The target is a GST C-terminal domain-containing protein from Pseudomonadota.

Target sequence: MVLNGLQLTITDFVAEVHDTHHPIAVELYYEDQKKTAKLRAGHFLEHRVPKYMGYFERVLARNPKSDSHIFGKSLTYVDLSLFQVVEGLHYAFPRAMKNFAEHYPGLSALRELVRSRPNIARYLASSRRIPFNESGIFRHYPELDRPAP

Starting minibinder: MTNKELYDELLRLLDEAAEEHPDLKSVVESIKQILEDYGPIPLSHLQHFASEIYLSVANAEDNGLDGLEDFADKAAELMKEKMKEEENQ

In silico complex, binder last:
């Protein structure tokens, strides 16, 4: 119940990420909606990222069972999804995310915890991993990026 | 293959894994929930969804729950094949 609610919140954030480059319609090419995408990405980086990342930072800080996990004492699928989202943000908006660790130390610690797990580390280095790309949710369009807050 | 065909095949492979390894039932249910939250997987979501699946598989292995490697191998081939189809269009 609680885990699924947190996961659905992450799913909502992922949809907002896609909207930064496809704000009008998913069926249109990025080049056809670039001006609107610049406006949407600006608002997303300034207001939405701090709202969502701040929320999960507070959830981490308030977990009575652990300082390093979203829920309970061990990694769950929500922690893994947050890891993927934070990785995606750094791929898509490297300038805007430059000071991420200063603003979100709990999420940054979670990021390193997940990355350091032996089989996760092996997976991340493997050919099974599909790298971030310009067909997916998290895309690197430098014109959508912003200076770090 | 269609987005629905990929989705249905991944569900079938997950059910097969849980039948072969009943101790994996909880992990399989978690991956199925991720599938259900996104629904049939369009190309735009494929990288993200693959990452969610494989992180869950690797985390299960780190927790000593073996038996998902066959699923992971088959899923990887399906997803890479889906990506190749979309790139050629």
């Amino acid at each position: 119940m609680v885990l699924n609610g947190l996961q659905l919140t992450i799913t909502d954030f992922v949809a907002e990420v896609h909207d930064t480059h496809h704000p009008i319609a998913v069926e249109l090419y990025y080049e056809d909606q670039k001006k609107t995408a610049k406006l949407r990405a600006g608002h997303f980086l300034e207001h939405r990222v701090p709202k969502y990342m701040g929320y999960f930072e507070r959830v981490l800080a308030r977990n009575p069972k652990s300082d390093s996990h979203i829920f309970g004492k061990s990694l769950t699928y929500v922690d893994l999804s947050l890891f993927q989202v934070v990785e995606g943000l750094h791929y898509a908006f490297p300038r805007a995310m430059k000071n991420f660790a200063e603003h979100y130390p709990g999420l940054s610690a979670l990021r390193e915890l997940v990355r350091s797990r032996p089989n996760i580390a092996r997976y991340l280095a493997s050919s099974r991993r599909i790298p971030f790309n310009e067909s997916g949710i998290f895309r690197h369009y430098p014109e959508l990026d912003r200076p770090a807050p | 293959m269609t987005n629905k065909e990929l989705y249905d095949e991944l569900l079938r492979l997950l059910d097969e894994a849980a039948e072969e390894h009943p101790d994996l039932k909880s992990v399989v249910e978690s991956i199925k929930q991720i599938l259900e939250d996104y629904g049939p997987i369009p190309l735009s979501h494929l990288q993200h969804f693959a990452s969610e699946i494989y992180l869950s598989v690797a985390n299960a292995e780190d927790n000593g729950l073996d038996g998902l490697e066959d699923f992971a191998d088959k899923a990887a081939e399906l997803m890479k094949e889906k990506m190749k189809e979309e790139e050629n269009q």

All structures and binding outcomes here were computed, and none was measured.

## Step 1: positions 37, 54 and 58

Replacing the binder's Asp37 with Trp, Tyr54 with Val and Ala58 with Gln was predicted to weaken binding. Trp37, in helix 2, spread across more of the target, and Gln58, in helix 3, reached target Tyr123. Val54 still touched target Tyr123 and Arg128, though perhaps less snugly than an aromatic ring. The starting sequence remained the working design.

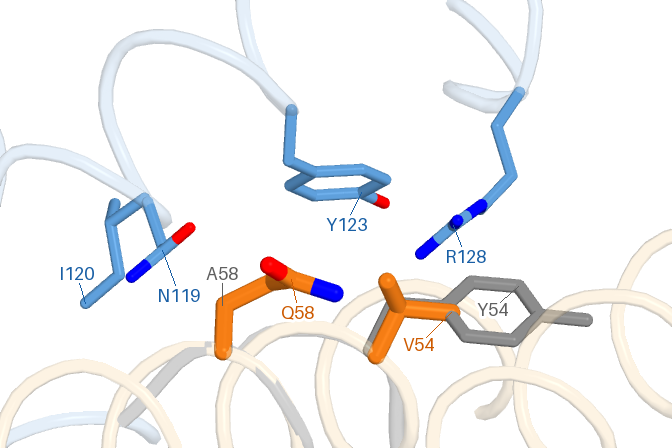
Ala58 to Gln and Tyr54 to Val near target Tyr123 and Arg128, with old side chains gray, new ones orange and target residues blue. Only one of the repeated predictions is pictured each time, with dashes for its possible hydrogen bonds; the text counts only contacts that most of the models share.

## Step 2: positions 30 and 58

With Ser30 to Ala and Ala58 to Met, the modelled interface improved. Ala30 kept helix 2 against target Tyr77. Met58 retained target Asn119 and Ile120 and added Tyr123, as Gln had, but its nonpolar chain may have suited the Ile and Tyr better. Both replacements entered the working design.

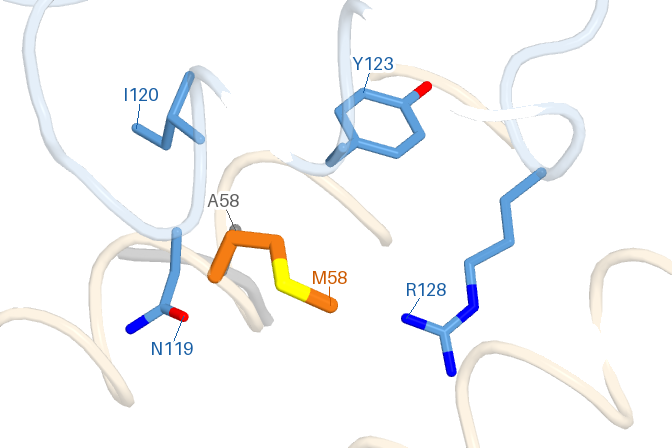
Ala58 to Met beside target Asn119, Ile120 and Tyr123.

## Step 3: positions 34, 54, 69 and 80

Ile34 to Lys, Tyr54 to Asn, Glu69 to Asn and Lys80 to Leu together underperformed in silico and were dropped. Lys34 gained hydrogen bonds to target Tyr77 and Ser81, and Asn54 to target Arg128. These may not have repaid the loss of Tyr54's ring and of the salt bridge from Glu69, in helix 4, to Arg128.

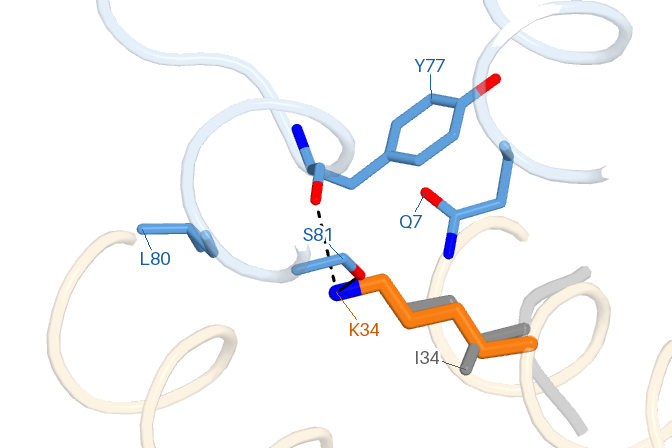
Ile34 to Lys near target Gln7, Tyr77 and Ser81.

## Step 4: positions 61 and 62

Glu61 to His with Asp62 to Trp made the design much less likely to bind, by the model. Asp62, late in helix 3, had hydrogen-bonded to target Asn119 and the backbone of Asn119 and Ile120. A small carboxylate suits backbone NH groups at the start of a helix. Trp lost those bonds, which probably outweighed His61's new bond to Asn119. Neither replacement was kept.

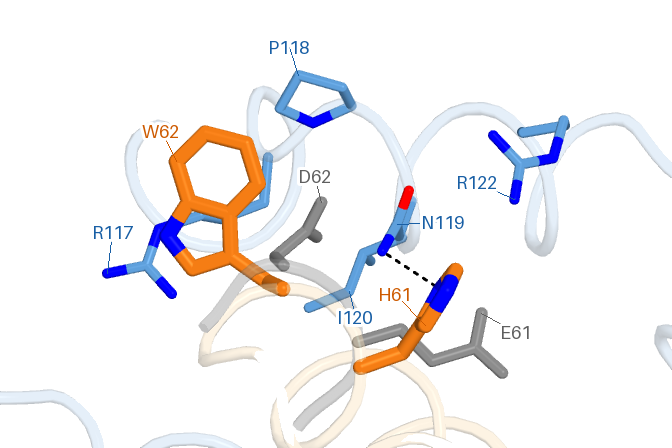
Asp62 to Trp and Glu61 to His beside target Arg117 to Ile120.

## Step 5: positions 34, 54, 62 and 73

The modelled interface deteriorated sharply with Ile34 to Ser, Tyr54 to Asn, Asp62 to Gln and Asp73 to Tyr, and all were discarded. Of Asp62's hydrogen bonds, the longer, neutral Gln preserved only the one to target Asn119's backbone. Ser34 let go of target Tyr77, and Tyr73 gave up a salt bridge to target Arg128, so several losses could have contributed.

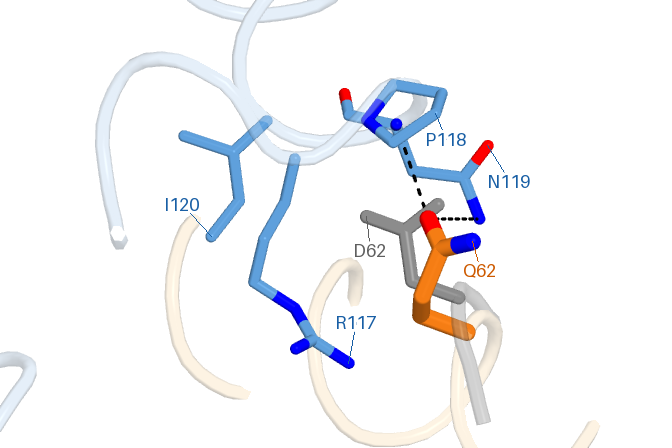
Asp62 to Gln facing target Arg117, Asn119 and Ile120.

## Step 6: positions 30, 47, 54 and 63

Ala30 to Gln, Gln47 to Ala, Tyr54 to Glu and Asn63 to Glu were jointly predicted to be harmful. Glu54 and Glu63 formed salt bridges with target Arg128 and Arg117, respectively. However, Gln47 in helix 3 had lain along the target's Ile130–Phe132 loop and bonded to its backbone, while Ala scarcely reached it. The working design stood.

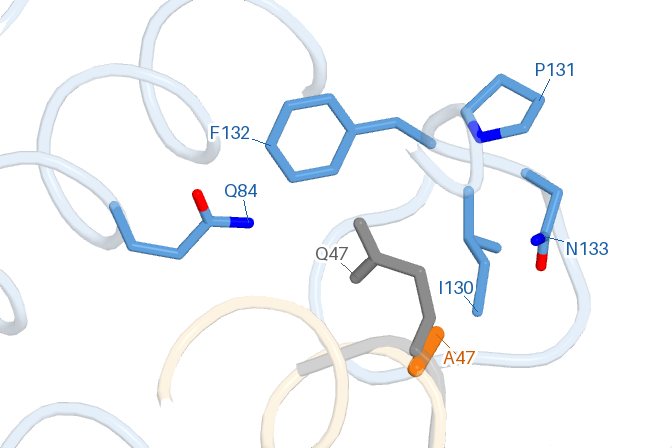
Gln47 to Ala beside target Ile130, Pro131 and Phe132.

## Step 7: positions 52, 54 and 61

Combining Glu52 to Arg, Tyr54 to Asn and Glu61 to Ile was predicted to weaken binding, and the set was dropped. Arg52 kept the hydrogen bond to target Ser81 and added one to target Tyr77's backbone, but binder residues 30 and 33 lost their target contacts. Removing Tyr54's ring again accompanied a decline, without being isolated as its cause.

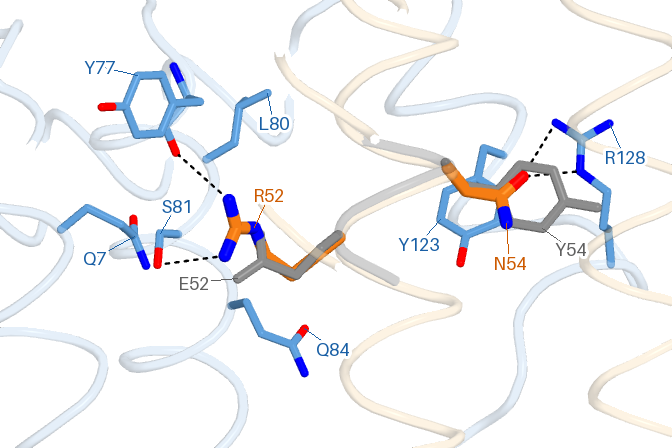
Glu52 to Arg and Tyr54 to Asn near target Tyr77, Ser81, Tyr123 and Arg128.

## Step 8: positions 33, 38 and 45

Gln33 to Ser, Tyr38 to Gln and His45 to Tyr left predicted binding about the same and were not adopted. Helix 2 lost its hydrogen bond to target Asn4 and its packing against target Thr11 and Val14. Tyr45, in helix 3, reached Val14 as well as target Ile137, possibly compensating.

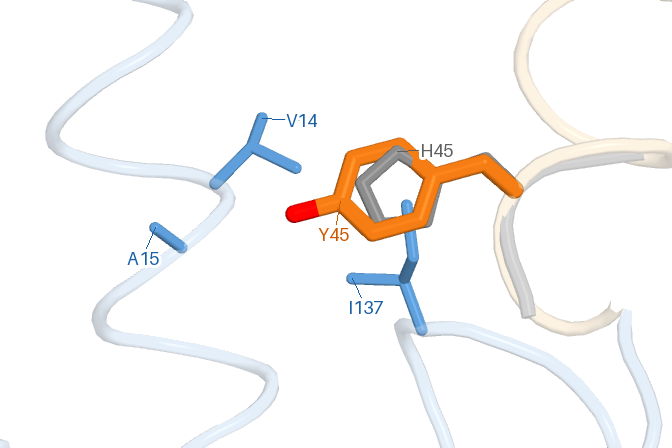
His45 to Tyr near target Val14 and Ile137.

## Step 9: positions 47 and 69

Gln47 to Tyr and Glu69 to Trp were predicted to be harmless, but were not retained. Tyr47 traded the backbone bond to target Ile130 for packing further along the loop, at Asn133, Ser135 and Gly136. Trp69 rested against target Arg128 without a salt bridge, suggesting that this bridge was dispensable.

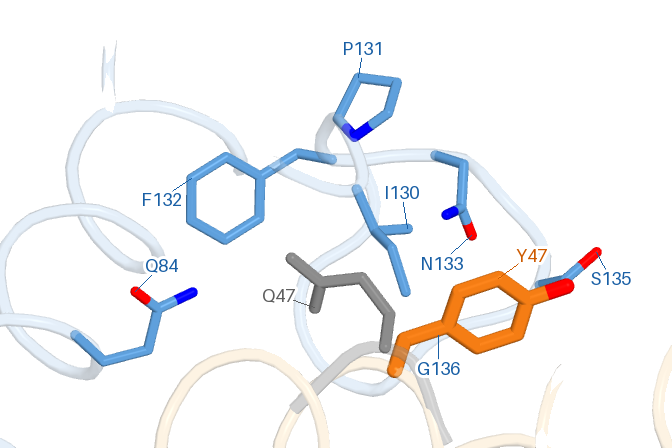
Gln47 to Tyr along the target loop from Ile130 to Gly136.

## Step 10: positions 33, 55, 69 and 83

A design with Gln33 to Ala, Leu55 to Asp, Glu69 to Gln and Met83 to Leu underperformed badly in silico and was set aside. Leu55, midway along helix 3, had nestled against target Leu80, Phe83 and Tyr123. Asp lost both aromatic partners and bonded to target Gln84, which binder Ser51 no longer did. Putting a charge against this hydrophobic patch was probably the main cost.

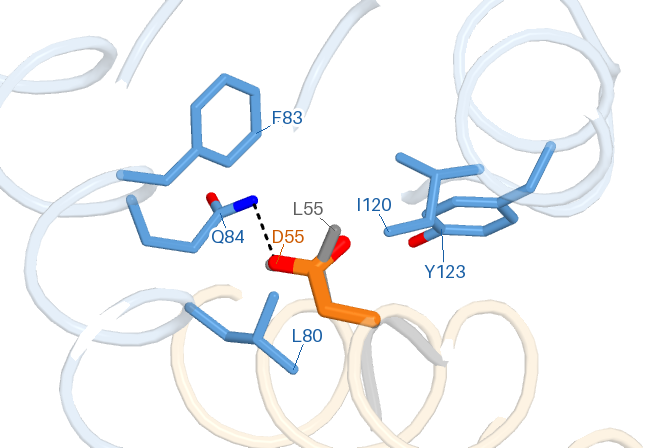
Leu55 to Asp among target Leu80, Phe83, Gln84 and Tyr123.

## Step 11: positions 58 and 59

Met58 to Arg and Asn59 to Ile were predicted to weaken binding greatly. Arg58 kept Met's partners but brought a positive charge near target Arg128, probably causing repulsion. Ile59 packed more widely, yet could not reproduce Asn's hydrogen bond to target Arg117. Binder Asp62 also lost a bond to the target backbone. The pair was rejected.

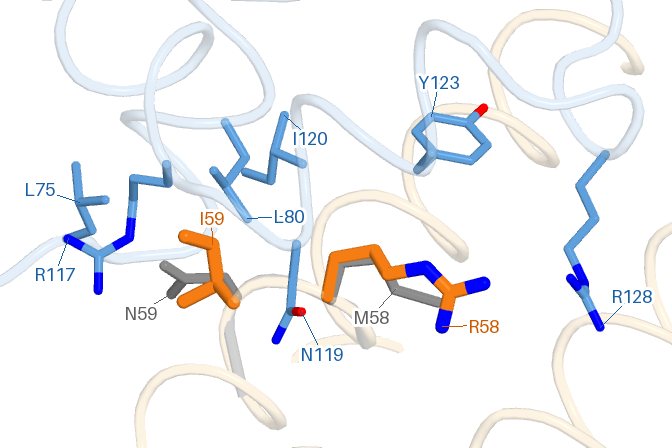
Met58 to Arg and Asn59 to Ile near target Arg117, Ile120 and Arg128.

## Step 12: positions 45, 54, 55 and 73

By the model, His45 to Tyr, Tyr54 to Phe, Leu55 to Arg and Asp73 to Ser made binding far less likely, and none was kept. Phe54 retained Tyr's partners, while Ser73 lost the salt bridge to target Arg128. Arg55, like Asp55, took over binder Ser51's bond to target Gln84, suggesting that neither charge suited Leu55's hydrophobic site.

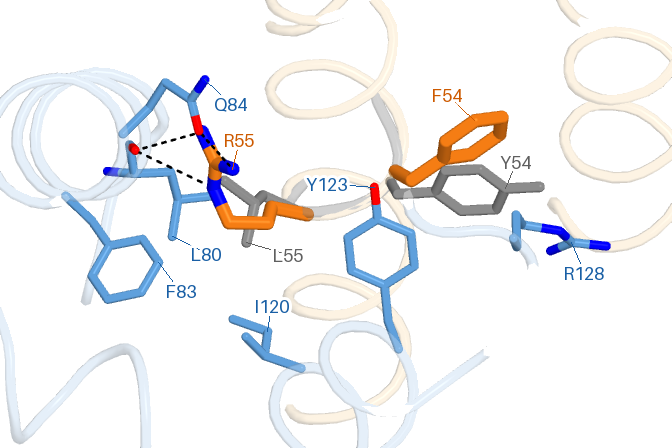
Leu55 to Arg and Tyr54 to Phe near target Phe83, Gln84 and Tyr123.

## Step 13: positions 37, 52, 54 and 80

After Asp37 to Ser, Glu52 to Gln, Tyr54 to Lys and Lys80 to Glu, the modelled interface deteriorated. Gln52 still bonded to target Ser81. Lys54 no longer touched target Arg128, perhaps because of their like charges, and Glu80 in helix 4 lost target Ile130. The working design was unchanged.

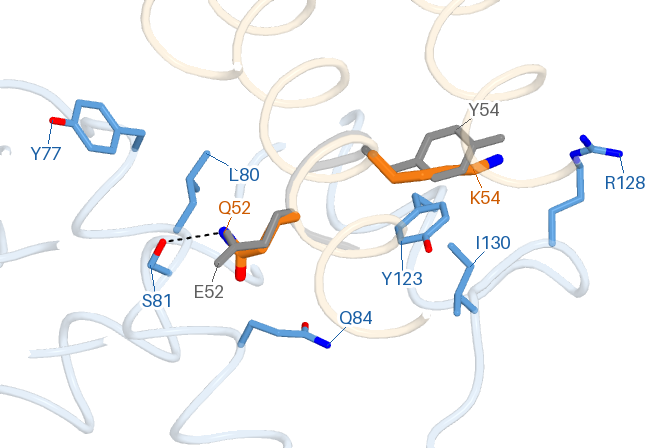
Glu52 to Gln and Tyr54 to Lys near target Ser81, Tyr123 and Arg128.

## Step 14: positions 50, 52 and 61

Ala50 to Ser, Glu52 to Gly and Glu61 to Thr, all in helix 3, performed about as well in silico as the working design, which stayed. Ser50 and Thr61 settled against target Ile130 and Asn119, respectively. Gly52 gave up the hydrogen bond to target Ser81, so that bond appeared inessential.

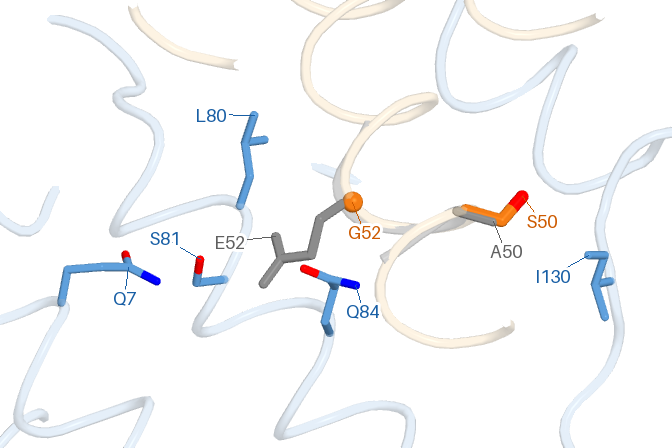
Glu52 to Gly and Ala50 to Ser near target Ser81, Gln84 and Ile130.

## Step 15: positions 44, 45 and 77

Ser44 to Ala, His45 to Tyr and Glu77 to Ala outperformed the working design in silico and were adopted. Ala44 preserved the backbone-to-backbone hydrogen bond with target Ile137, and binder residue 77 had no lasting target contact in either form. Tyr45 added packing on target Val14, a plausible gain now that binder Tyr38 remained, though it was not tested alone.

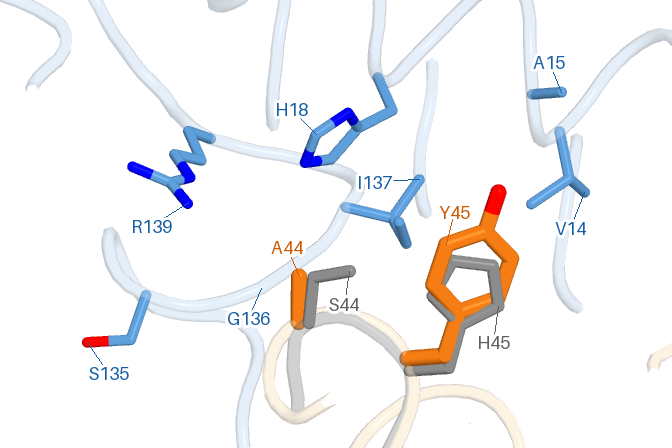
Ser44 to Ala and His45 to Tyr near target Val14, Gly136 and Ile137.

## Step 16: positions 37 and 44

Predicted binding hardly changed with Asp37 to Leu and Ala44 to Ser. Leu37 touched target Gln7 and Thr11 instead of Leu8, and Ser44 added a hydrogen bond to target His18. These contacts brought no evident net gain, and the pair was not kept.

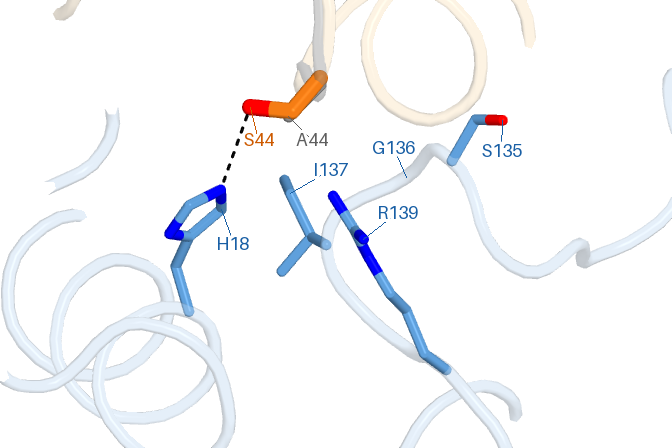
Ala44 to Ser near target His18, Gly136 and Ile137.

## Step 17: positions 37 and 52

Asp37 to Tyr with Glu52 to Gln was predicted to be neither helpful nor harmful, and the working design stood. Tyr37 hydrogen-bonded to target Asn4 and Tyr77, while Gln52 maintained the bond to target Ser81. Extra contacts at position 37 again seemed to matter little.

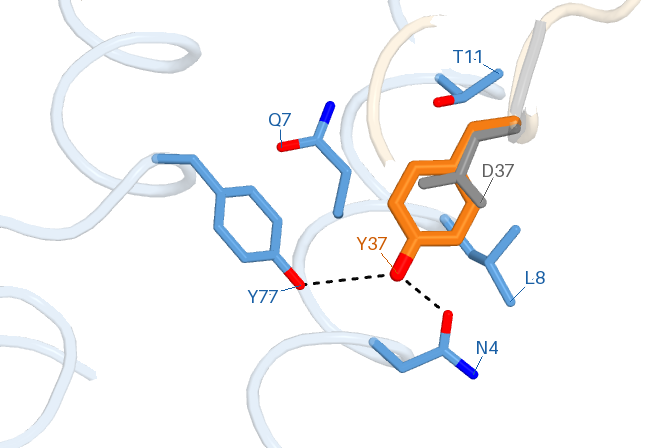
Asp37 to Tyr among target Asn4, Gln7, Leu8 and Tyr77.

## Step 18: positions 34, 44, 61 and 63

Ile34 to Ala, Ala44 to Ser, Glu61 to Lys and Asn63 to Asp were predicted to strengthen binding, and all were carried forward. Asp63 turned a hydrogen bond with target Arg117 into a salt bridge, and Ser44 bonded to target His18. Ala34 still touched target Tyr77, now joined by binder Ile31 and Glu52, while Lys61 stayed against target Asn119. No single replacement could be credited.

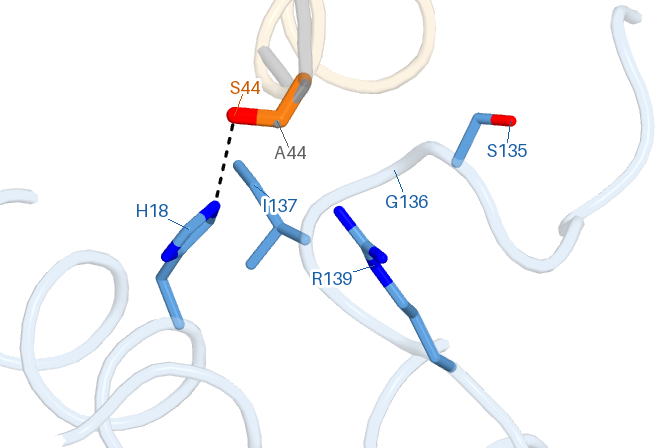
Ala44 to Ser beside target His18, Gly136 and Ile137.

## What this target wants from a binder

Step 18 gave the best design overall, with a confidently modelled interface and a far greater predicted likelihood of binding than the start.

Final sequence: MTNKELYDELLRLLDEAAEEHPDLKSVVEAIKQALEDYGPIPLSYLQHFASEIYLSVMNAKDDGLDGLEDFADKAAALMKEKMKEEENQ

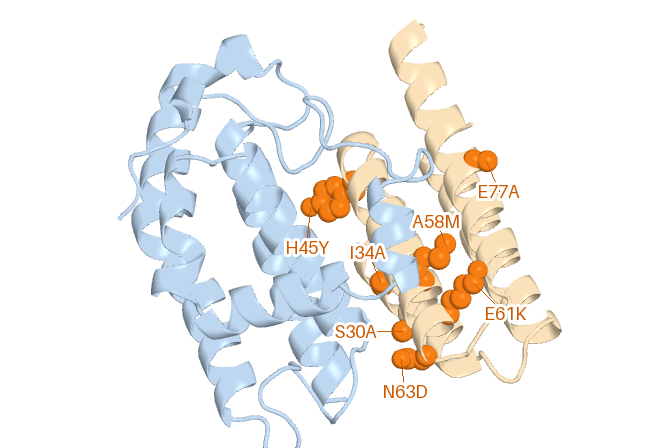
The final complex, with the target pale blue, the binder pale orange and side chains that differ from the start as orange spheres.

Although replacements always came in groups, the predictions favored an interface carried by binder helix 3. They favored nonpolar Leu55 and Met58 against target Leu80, Phe83, Ile120 and Tyr123, with Tyr54 beside target Tyr123 and Arg128. Asp62 suited the target backbone at Asn119 and Ile120, while Asn59 and Asp63 engaged target Arg117, and Asp73 in helix 4 paired with Arg128.

Elsewhere, the predictions favored Tyr45 against target Val14 and Ile137, a residue at 47 large enough to reach the target's Ile130 loop, and Ala at 30 and 34 against target Tyr77. Positions 37, 52, 61 and 69 appeared more tolerant. They disfavored charge at 55, positive charge near target Arg128, removal of Tyr54 and larger neutral residues in place of Asp62.